# Mutating a minibinder against the phosphocarrier protein HPr

Target sequence, HPr from Lachnospiraceae: MKQFDFVVQASVGIHARPAMQLVNLTRKFQSNIKLSYNGNSANAKNIVSVLMLRANQGAEVVFLINGPDEEEAYKQLQEFCETNL

Starting binder, 92 residues: SVEEEYFDEFLKFLPKDAREHLLKLVEKAVKTGDEELLDALNEMLLHFLKMIEKDPEKAAEIAIKRFEEFKKNGGSEIEFLKKATKEYKKLQ

This is the structural model for those sequences.
């Protein structure tokens, strides 16, 4: 199990386009990937669940990654967040 | 609404009644935890977004056509979403 926090830098927050990019990435992994914000949790492989978190700029989100490929998912998700969120 | 702001990329290509229906399905799926509905919405929205980048008019045309058929004939919301997904996949 891997976990990391991230503060959303994108001015629009996690809207449709960055959410689609995130989901396209997370769906490549076998691991379960959860995204949490403000007491709510989303399956990071489902774009509806991600969008309904309503994570705006400045939101502190938590990724929880658990599965056979969790190390690679952890690395790639951190790079994605730094570059795209 | 806040939901409209986060779904803006989807909503701007759809007429008002189609937008309201989509948002109601999203709210229902999230509130009830209906995994089958969430999965159908997920697949349809991902392919819709992909189609918008290539041909936004065609993406909207398909969504409107399927929504009008659903309004006229009723039936399963999941089947309506799956039919739209299949049409988007054929064009991709």

The site on HPr combines nonpolar helical residues (Ala16, Met20, Val23, Ile47, Val48, Leu51 and Met52) with loop residues such as His15 and Asn46 and three arginines, Arg17, Arg27 and Arg54. The binder meets it with its first three helices.

None of these binders has been made or tested, so every structure and binding effect here is a prediction. Each step starts from the best design so far and is compared with it.

## N42K, L45F and L46M

Do N42K, L45F and L46M weaken the interaction with HPr?

Yes, the predicted interaction is far weaker, and the mutations are dropped. Beforehand, binder Asn42 hydrogen-bonds to the backbone of target Lys45 and Ile47, while binder Leu46 lies against target Met20, Val23, Arg27 and Ile47. Binder Leu45 only grazes HPr. The variant cannot be placed reliably, so the cause is uncertain, though a long, positive lysine may fit poorly near target Arg27.

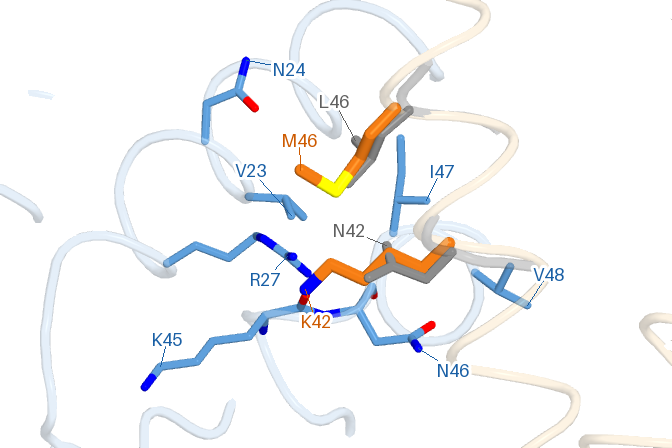
L46M and N42K overlaid on the earlier pose near target Arg27, Lys45 and Ile47, with old side chains gray, new ones orange and target residues blue. In every panel, a dashed line is a polar contact in that particular model; some don't hold up in repeat predictions, and the text doesn't count them.

## V26I, D39N and L49E

Would V26I, D39N and L49E tighten or loosen the grip on the target?

Loosen it greatly, by prediction, so the starting design stays. In it, binder Val26 rests on target Met52, binder Leu49 covers target Met20, and binder Asp39 brushes target Asn46. No dependable arrangement emerges for the variant. A charge against nonpolar Met20 is a plausible cost, but it is not tested alone.

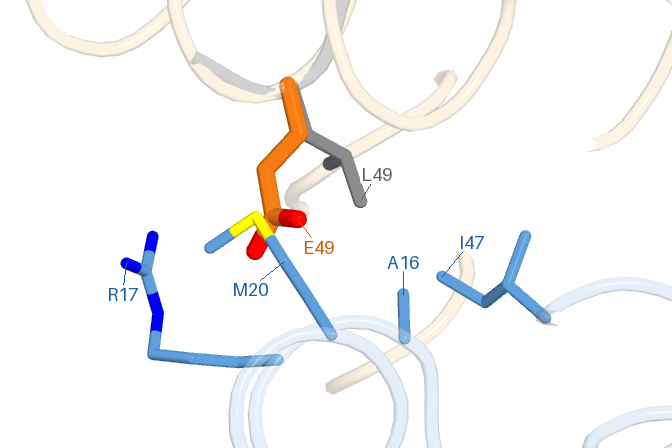
L49E overlaid on the earlier pose, beside target Ala16, Arg17, Met20 and Ile47.

## H21F and N42S

Might H21F and N42S make this a weaker binder?

Not weaker: it is predicted to be stronger, and both mutations are carried forward. Like the asparagine, binder Ser42 touches target Asn46 and hydrogen-bonds to the backbone of Ile47, but it trades the bond to target Lys45 for one to Arg27. Binder position 21, in helix 2, has no lasting contact with HPr before or after. The serine is thus the likelier contributor, although the two are not separated.

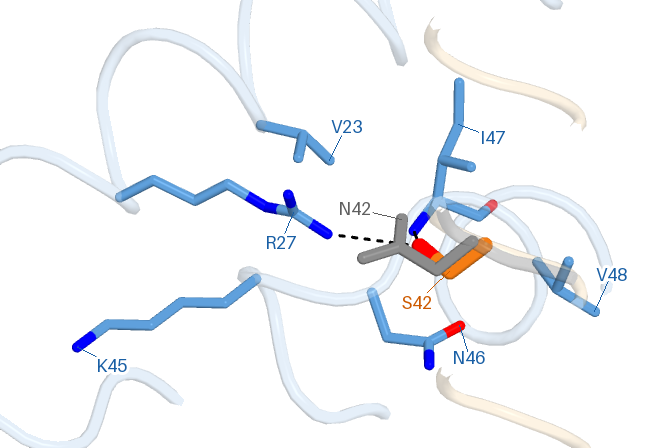
N42S among target Arg27, Lys45, Asn46 and Ile47.

## L49Y

Can you tell me whether L49Y damages the interface?

No, it is expected to benefit binding, and it joins the best design so far. Binder Tyr49, in helix 3, keeps the leucine's contact with target Met20 and adds a hydrogen bond to target Arg17. Tyrosine seems to suit this spot by offering a ring to the methionine and a hydroxyl to the arginine. Elsewhere, binder Phe10 gains target Ile47, and binder Tyr6 gains target Ala55 while losing a hydrogen bond to Asn56.

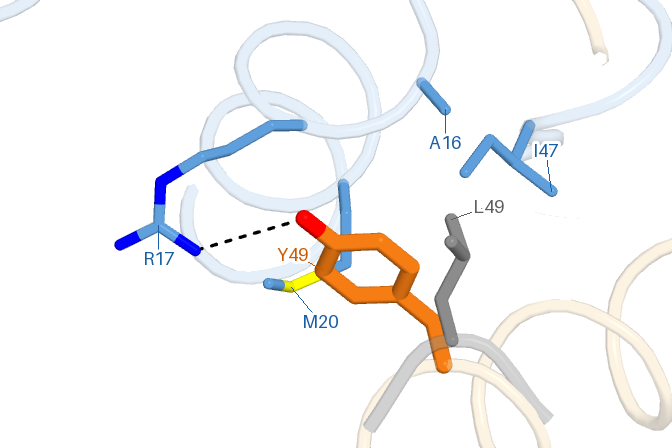
L49Y with target Ala16, Arg17, Met20 and Ile47.

## F10M and V26D

Do F10M and V26D weaken the interaction between binder and target?

Yes, severely in the prediction, and neither is kept. Binder Phe10 sits against target Ala16 and Ile47, and binder Val26 against target Val48 and Met52. The variant's placement is too uncertain to read new contacts. Losing an aromatic ring and putting a carboxylate beside nonpolar side chains could each be costly.

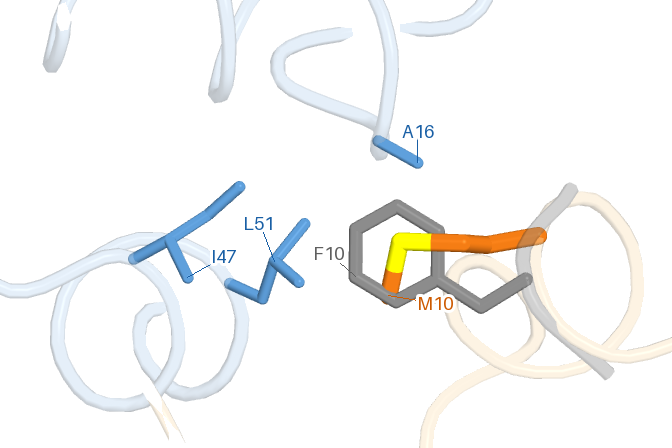
F10M overlaid on the earlier pose, near target Ala16, Ile47 and Leu51.

## E5Q, L45K and Y49V

Would the grip on HPr tighten or loosen with E5Q, L45K and Y49V?

The modelled grip loosens sharply, and the set is discarded. Binder Glu5 only skims target His15, as binder Leu45 does target Ile47 and Val48. With no trustworthy model of the new complex, the reasons are inferred: lysine brings charge near that nonpolar pair, and valine cannot reproduce the tyrosine's hydrogen bond to target Arg17.

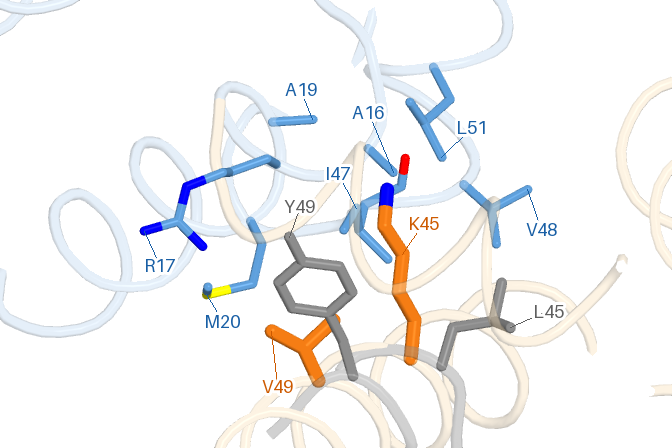
L45K and Y49V overlaid on the earlier pose, facing target Arg17, Met20, Ile47 and Val48.

## E5R and L46S

I wonder, do E5R and L46S make this a weaker binder of HPr?

Yes, a far weaker one by prediction, so the best design so far stands. Binder Glu5 is peripheral, whereas binder Leu46 nestles among target Met20, Val23, Arg27 and Ile47. A small, polar serine probably leaves that space unfilled, and an added arginine may not suit an arginine-rich site. The variant settles into no reliable position that could distinguish these ideas.

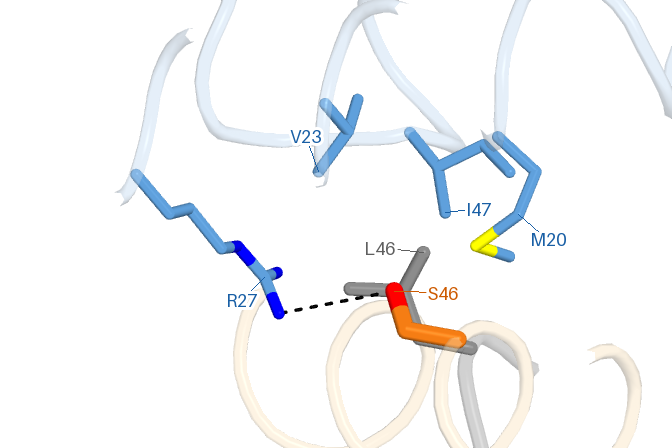
L46S amid target Met20, Val23, Arg27 and Ile47.

## V2I

Could you say whether V2I damages the interface?

No, predicted binding holds at about the same level, and the binder retains Val2. Either side chain leans on target Arg54 from the start of helix 1, so the extra carbon appears to add little.

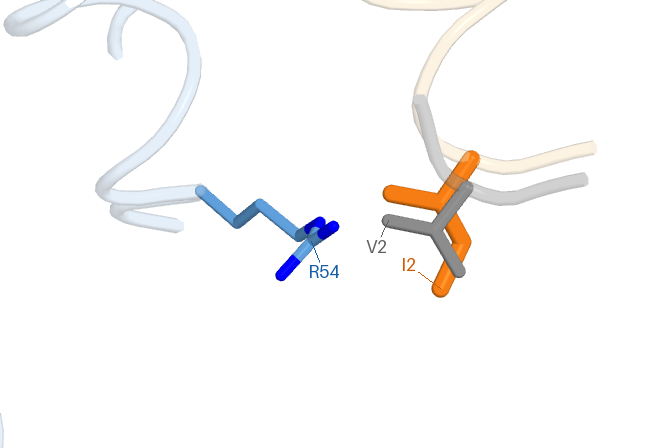
V2I next to target Arg54.

## K16E, F21Y and Y49L

Is the interaction weakened by K16E, F21Y and Y49L?

Yes, the computed interaction is weaker, and the mutations are left behind. Binder positions 16 and 21 have no persistent contact with HPr in either form. Binder Leu49 touches target Ala16 and Met20 but lacks the hydrogen bond to Arg17, and binder Phe10 loses target Ile47. This looks like the earlier tyrosine gain in reverse.

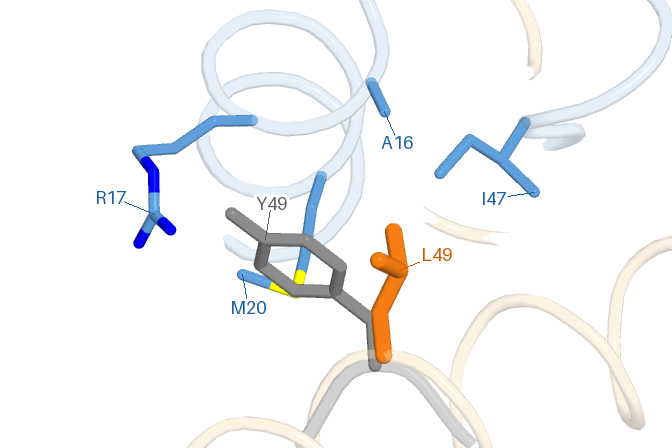
Y49L beside target Ala16, Arg17, Met20 and Ile47.

## Y6K, E9D and Y49E

Would Y6K, E9D and Y49E tighten or loosen the binder's hold?

Loosen it by a wide margin, the prediction says, and none is adopted. Binder Tyr6 lies against target Ile14, His15, Arg54 and Ala55 and hydrogen-bonds to the loop backbone, while binder Glu9 touches target Ala16. The variant has no convincing bound position. Replacing both tyrosines with charged side chains probably sacrifices ring contacts at the target's loops and at its Met20.

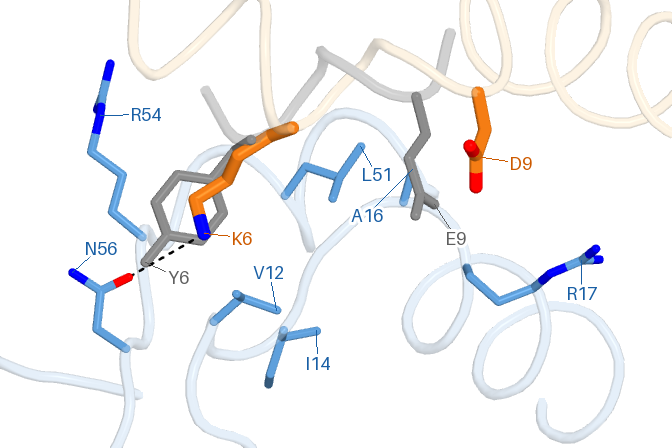
Y6K and E9D with target Ile14, Ala16, Arg17, Arg54 and Asn56.

## Y6I, D39L and E53D

Might you tell me if Y6I, D39L and E53D make the binder weaker?

Yes, it is predicted to be much weaker, so they are set aside. Binder Ile6 reaches target Leu51 and Arg54 but gives up Ile14, His15, Ala55 and the backbone hydrogen bonds. Binder Val26 loses target Val48 and Met52, and binder Tyr49 loses its bond to target Arg17. Binder Asp53 gains a salt bridge to that arginine, apparently too little to compensate, and binder position 39 stays marginal.

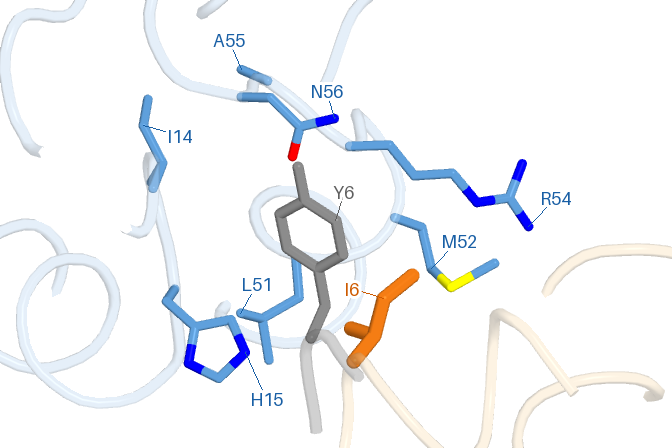
Y6I near target Ile14, His15, Leu51, Arg54 and Ala55.

## V2M, F7Y and F10V

Can you say whether V2M, F7Y and F10V damage the interface?

Yes, binding is expected to suffer heavily, and nothing is carried forward. Binder Met2 still meets target Arg54, but binder Tyr7 keeps only target Leu51, losing Met52. Binder Val10 has no stable contact where phenylalanine reaches target Ala16 and Ile47. Binder Val26 and Leu46 also lose target Met52 and Ile47, respectively. Thinner coverage of the nonpolar patch is the likely cause.

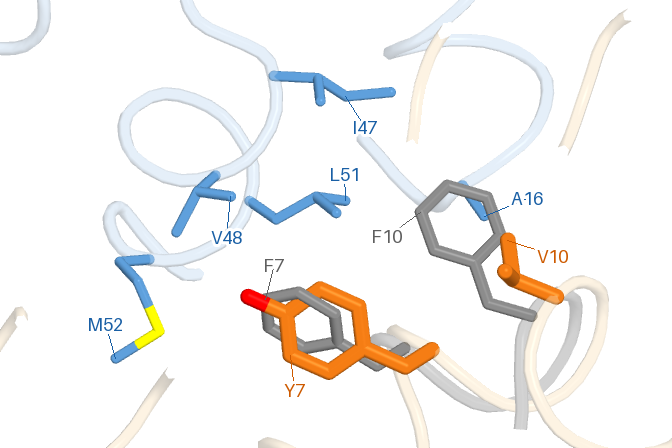
F7Y and F10V facing target Ala16, Ile47, Leu51 and Met52.

## V30E and Y49L

Do V30E and Y49L weaken the interaction with the target?

Yes, the modelled interaction is far weaker, and both are dropped. Binder Glu30 still touches target Met52, now with a charged side chain, and binder Leu49 again lacks the bond to target Arg17. Binder Phe10 and Val26 lose target Ile47 and Val48, respectively, and the hydrogen bond to target Asn46 passes from binder Leu38 to Ser42. The loss exceeds that of the earlier step containing Y49L, suggesting that charge beside Met52 adds a penalty.

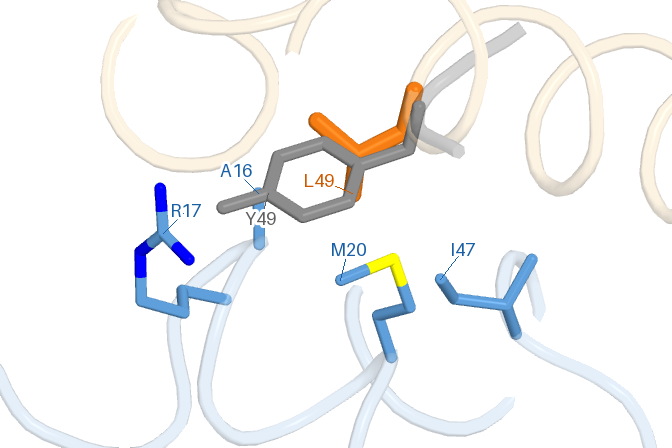
Y49L shown with target Ala16, Arg17, Met20 and Ile47.

## E9W, L38T and Y49I

Would E9W, L38T and Y49I make the grip tighter or looser?

Much looser, as computed, so the best design so far is unchanged. Binder Trp9 adds target Arg17 to the existing Ala16 contact, and binder Leu41 picks up target Val48. However, binder Thr38 loses the leucine's contact with Val48 and its backbone hydrogen bond to target Asn46. Binder Ile49 keeps only target Met20, and binder Phe10 and Val26 also shed contacts. These losses seem to outweigh the additions.

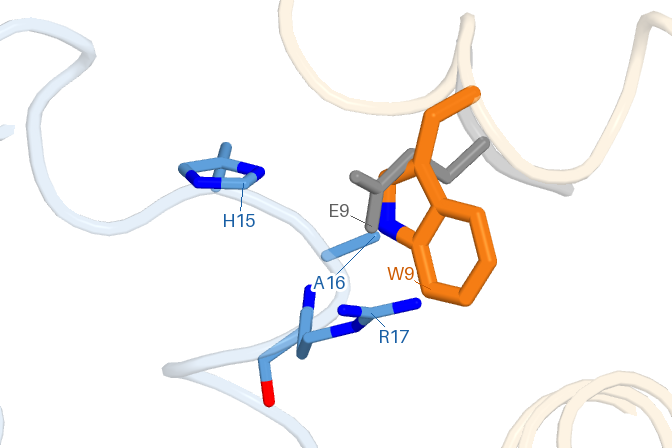
E9W beside target His15, Ala16 and Arg17.

## E3V, F48M and I64V

I wonder, do E3V, F48M and I64V make this a weaker binder?

It is predicted to be stronger, in fact, and all three are kept. Binder Val3 gives up the glutamate's salt bridge to target Arg54 yet still rests against Met52 and Arg54, and binder Phe7 gains target Val48. Binder positions 48 and 64 make no sustained contact with HPr before or after. A nonpolar neighbour may suit Met52, but the other mutations could act through the binder's fold, so the credit cannot be assigned.

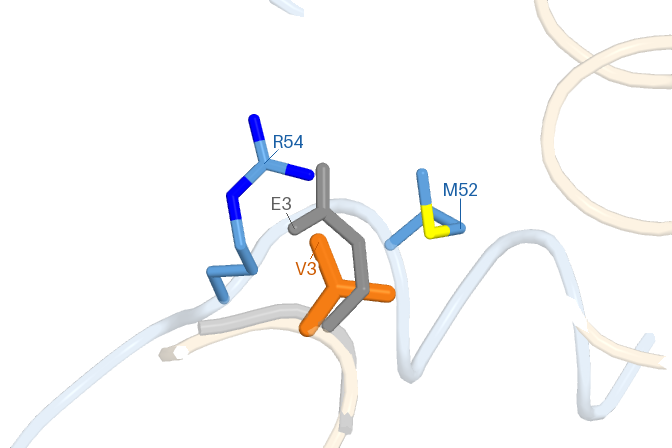
E3V against target Met52 and Arg54.

## Y6E, F10N and K50E

Would you be able to tell me whether Y6E, F10N and K50E damage the interface?

Yes, predicted binding suffers greatly, and the set is rejected. Binder Glu6 touches target Leu51 and Arg54 but loses Ile14, His15 and the backbone hydrogen bonds. Binder Asn10 only grazes HPr where phenylalanine covers target Ala16, Ile47 and Leu51, and binder Glu9 and Val26 lose contacts too. New polar links, from binder Glu50 to target Asn24 and binder Glu5 to target Arg54, appear unable to replace the rings.

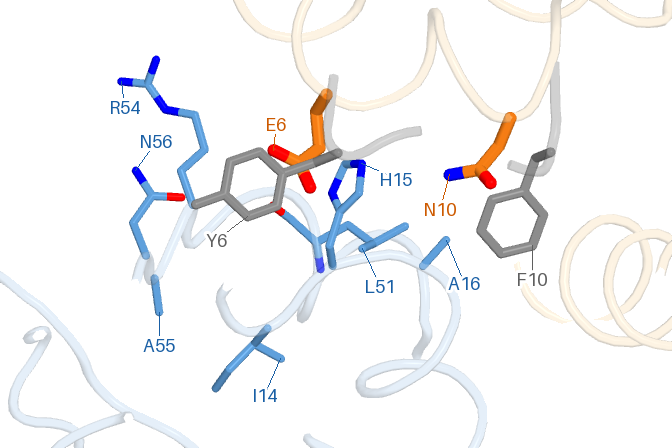
Y6E and F10N among target Ile14, His15, Ala16, Leu51 and Arg54.

## The resulting design

The best design overall carries E3V, H21F, N42S, F48M, L49Y and I64V. It is predicted to bind far better than the starting design, with a confidently modelled interface.

Its sequence: SVVEEYFDEFLKFLPKDAREFLLKLVEKAVKTGDEELLDALSEMLLHMYKMIEKDPEKAAEIAVKRFEEFKKNGGSEIEFLKKATKEYKKLQ

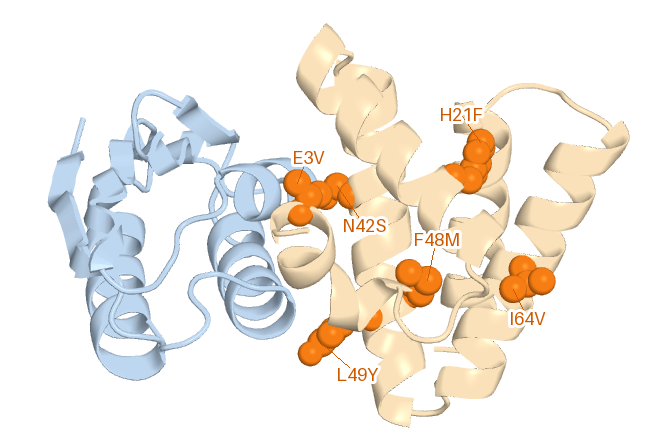
The whole final complex, with HPr pale blue, the binder pale orange and side chains that differ from the start as orange spheres.

## What does HPr want from a binder?

The predictions favor nonpolar cover for the target's helices. Binder Phe7 and Phe10 supply rings across target Ala16, Ile47, Val48, Leu51 and Met52. Binder valines 3, 26 and 30 gather around Met52, binder Leu38 meets Val48, and binder Leu46 fills the space by target Met20 and Val23.

Where the site turns polar, they favor side chains that also hydrogen-bond: binder Tyr6 at the loops, a small Ser42 by the backbone of target Ile47, and Tyr49 over target Met20. L49Y is the only gain isolated to one mutation, though its bond to target Arg17 is not seen in the final model, so the ring may matter as much as the hydroxyl. Binder Glu43 and Glu53 pair with target Arg27 and Arg17.

The predictions disfavor variants that remove the rings at binder positions 6, 10 and 49, shrink Leu38 or Leu46, or put charge at 26, 30, 42 or 45. Most of that evidence comes from combined mutations, so individual blame is tentative. In these steps, a new salt bridge never makes up for lost aromatic and nonpolar contact.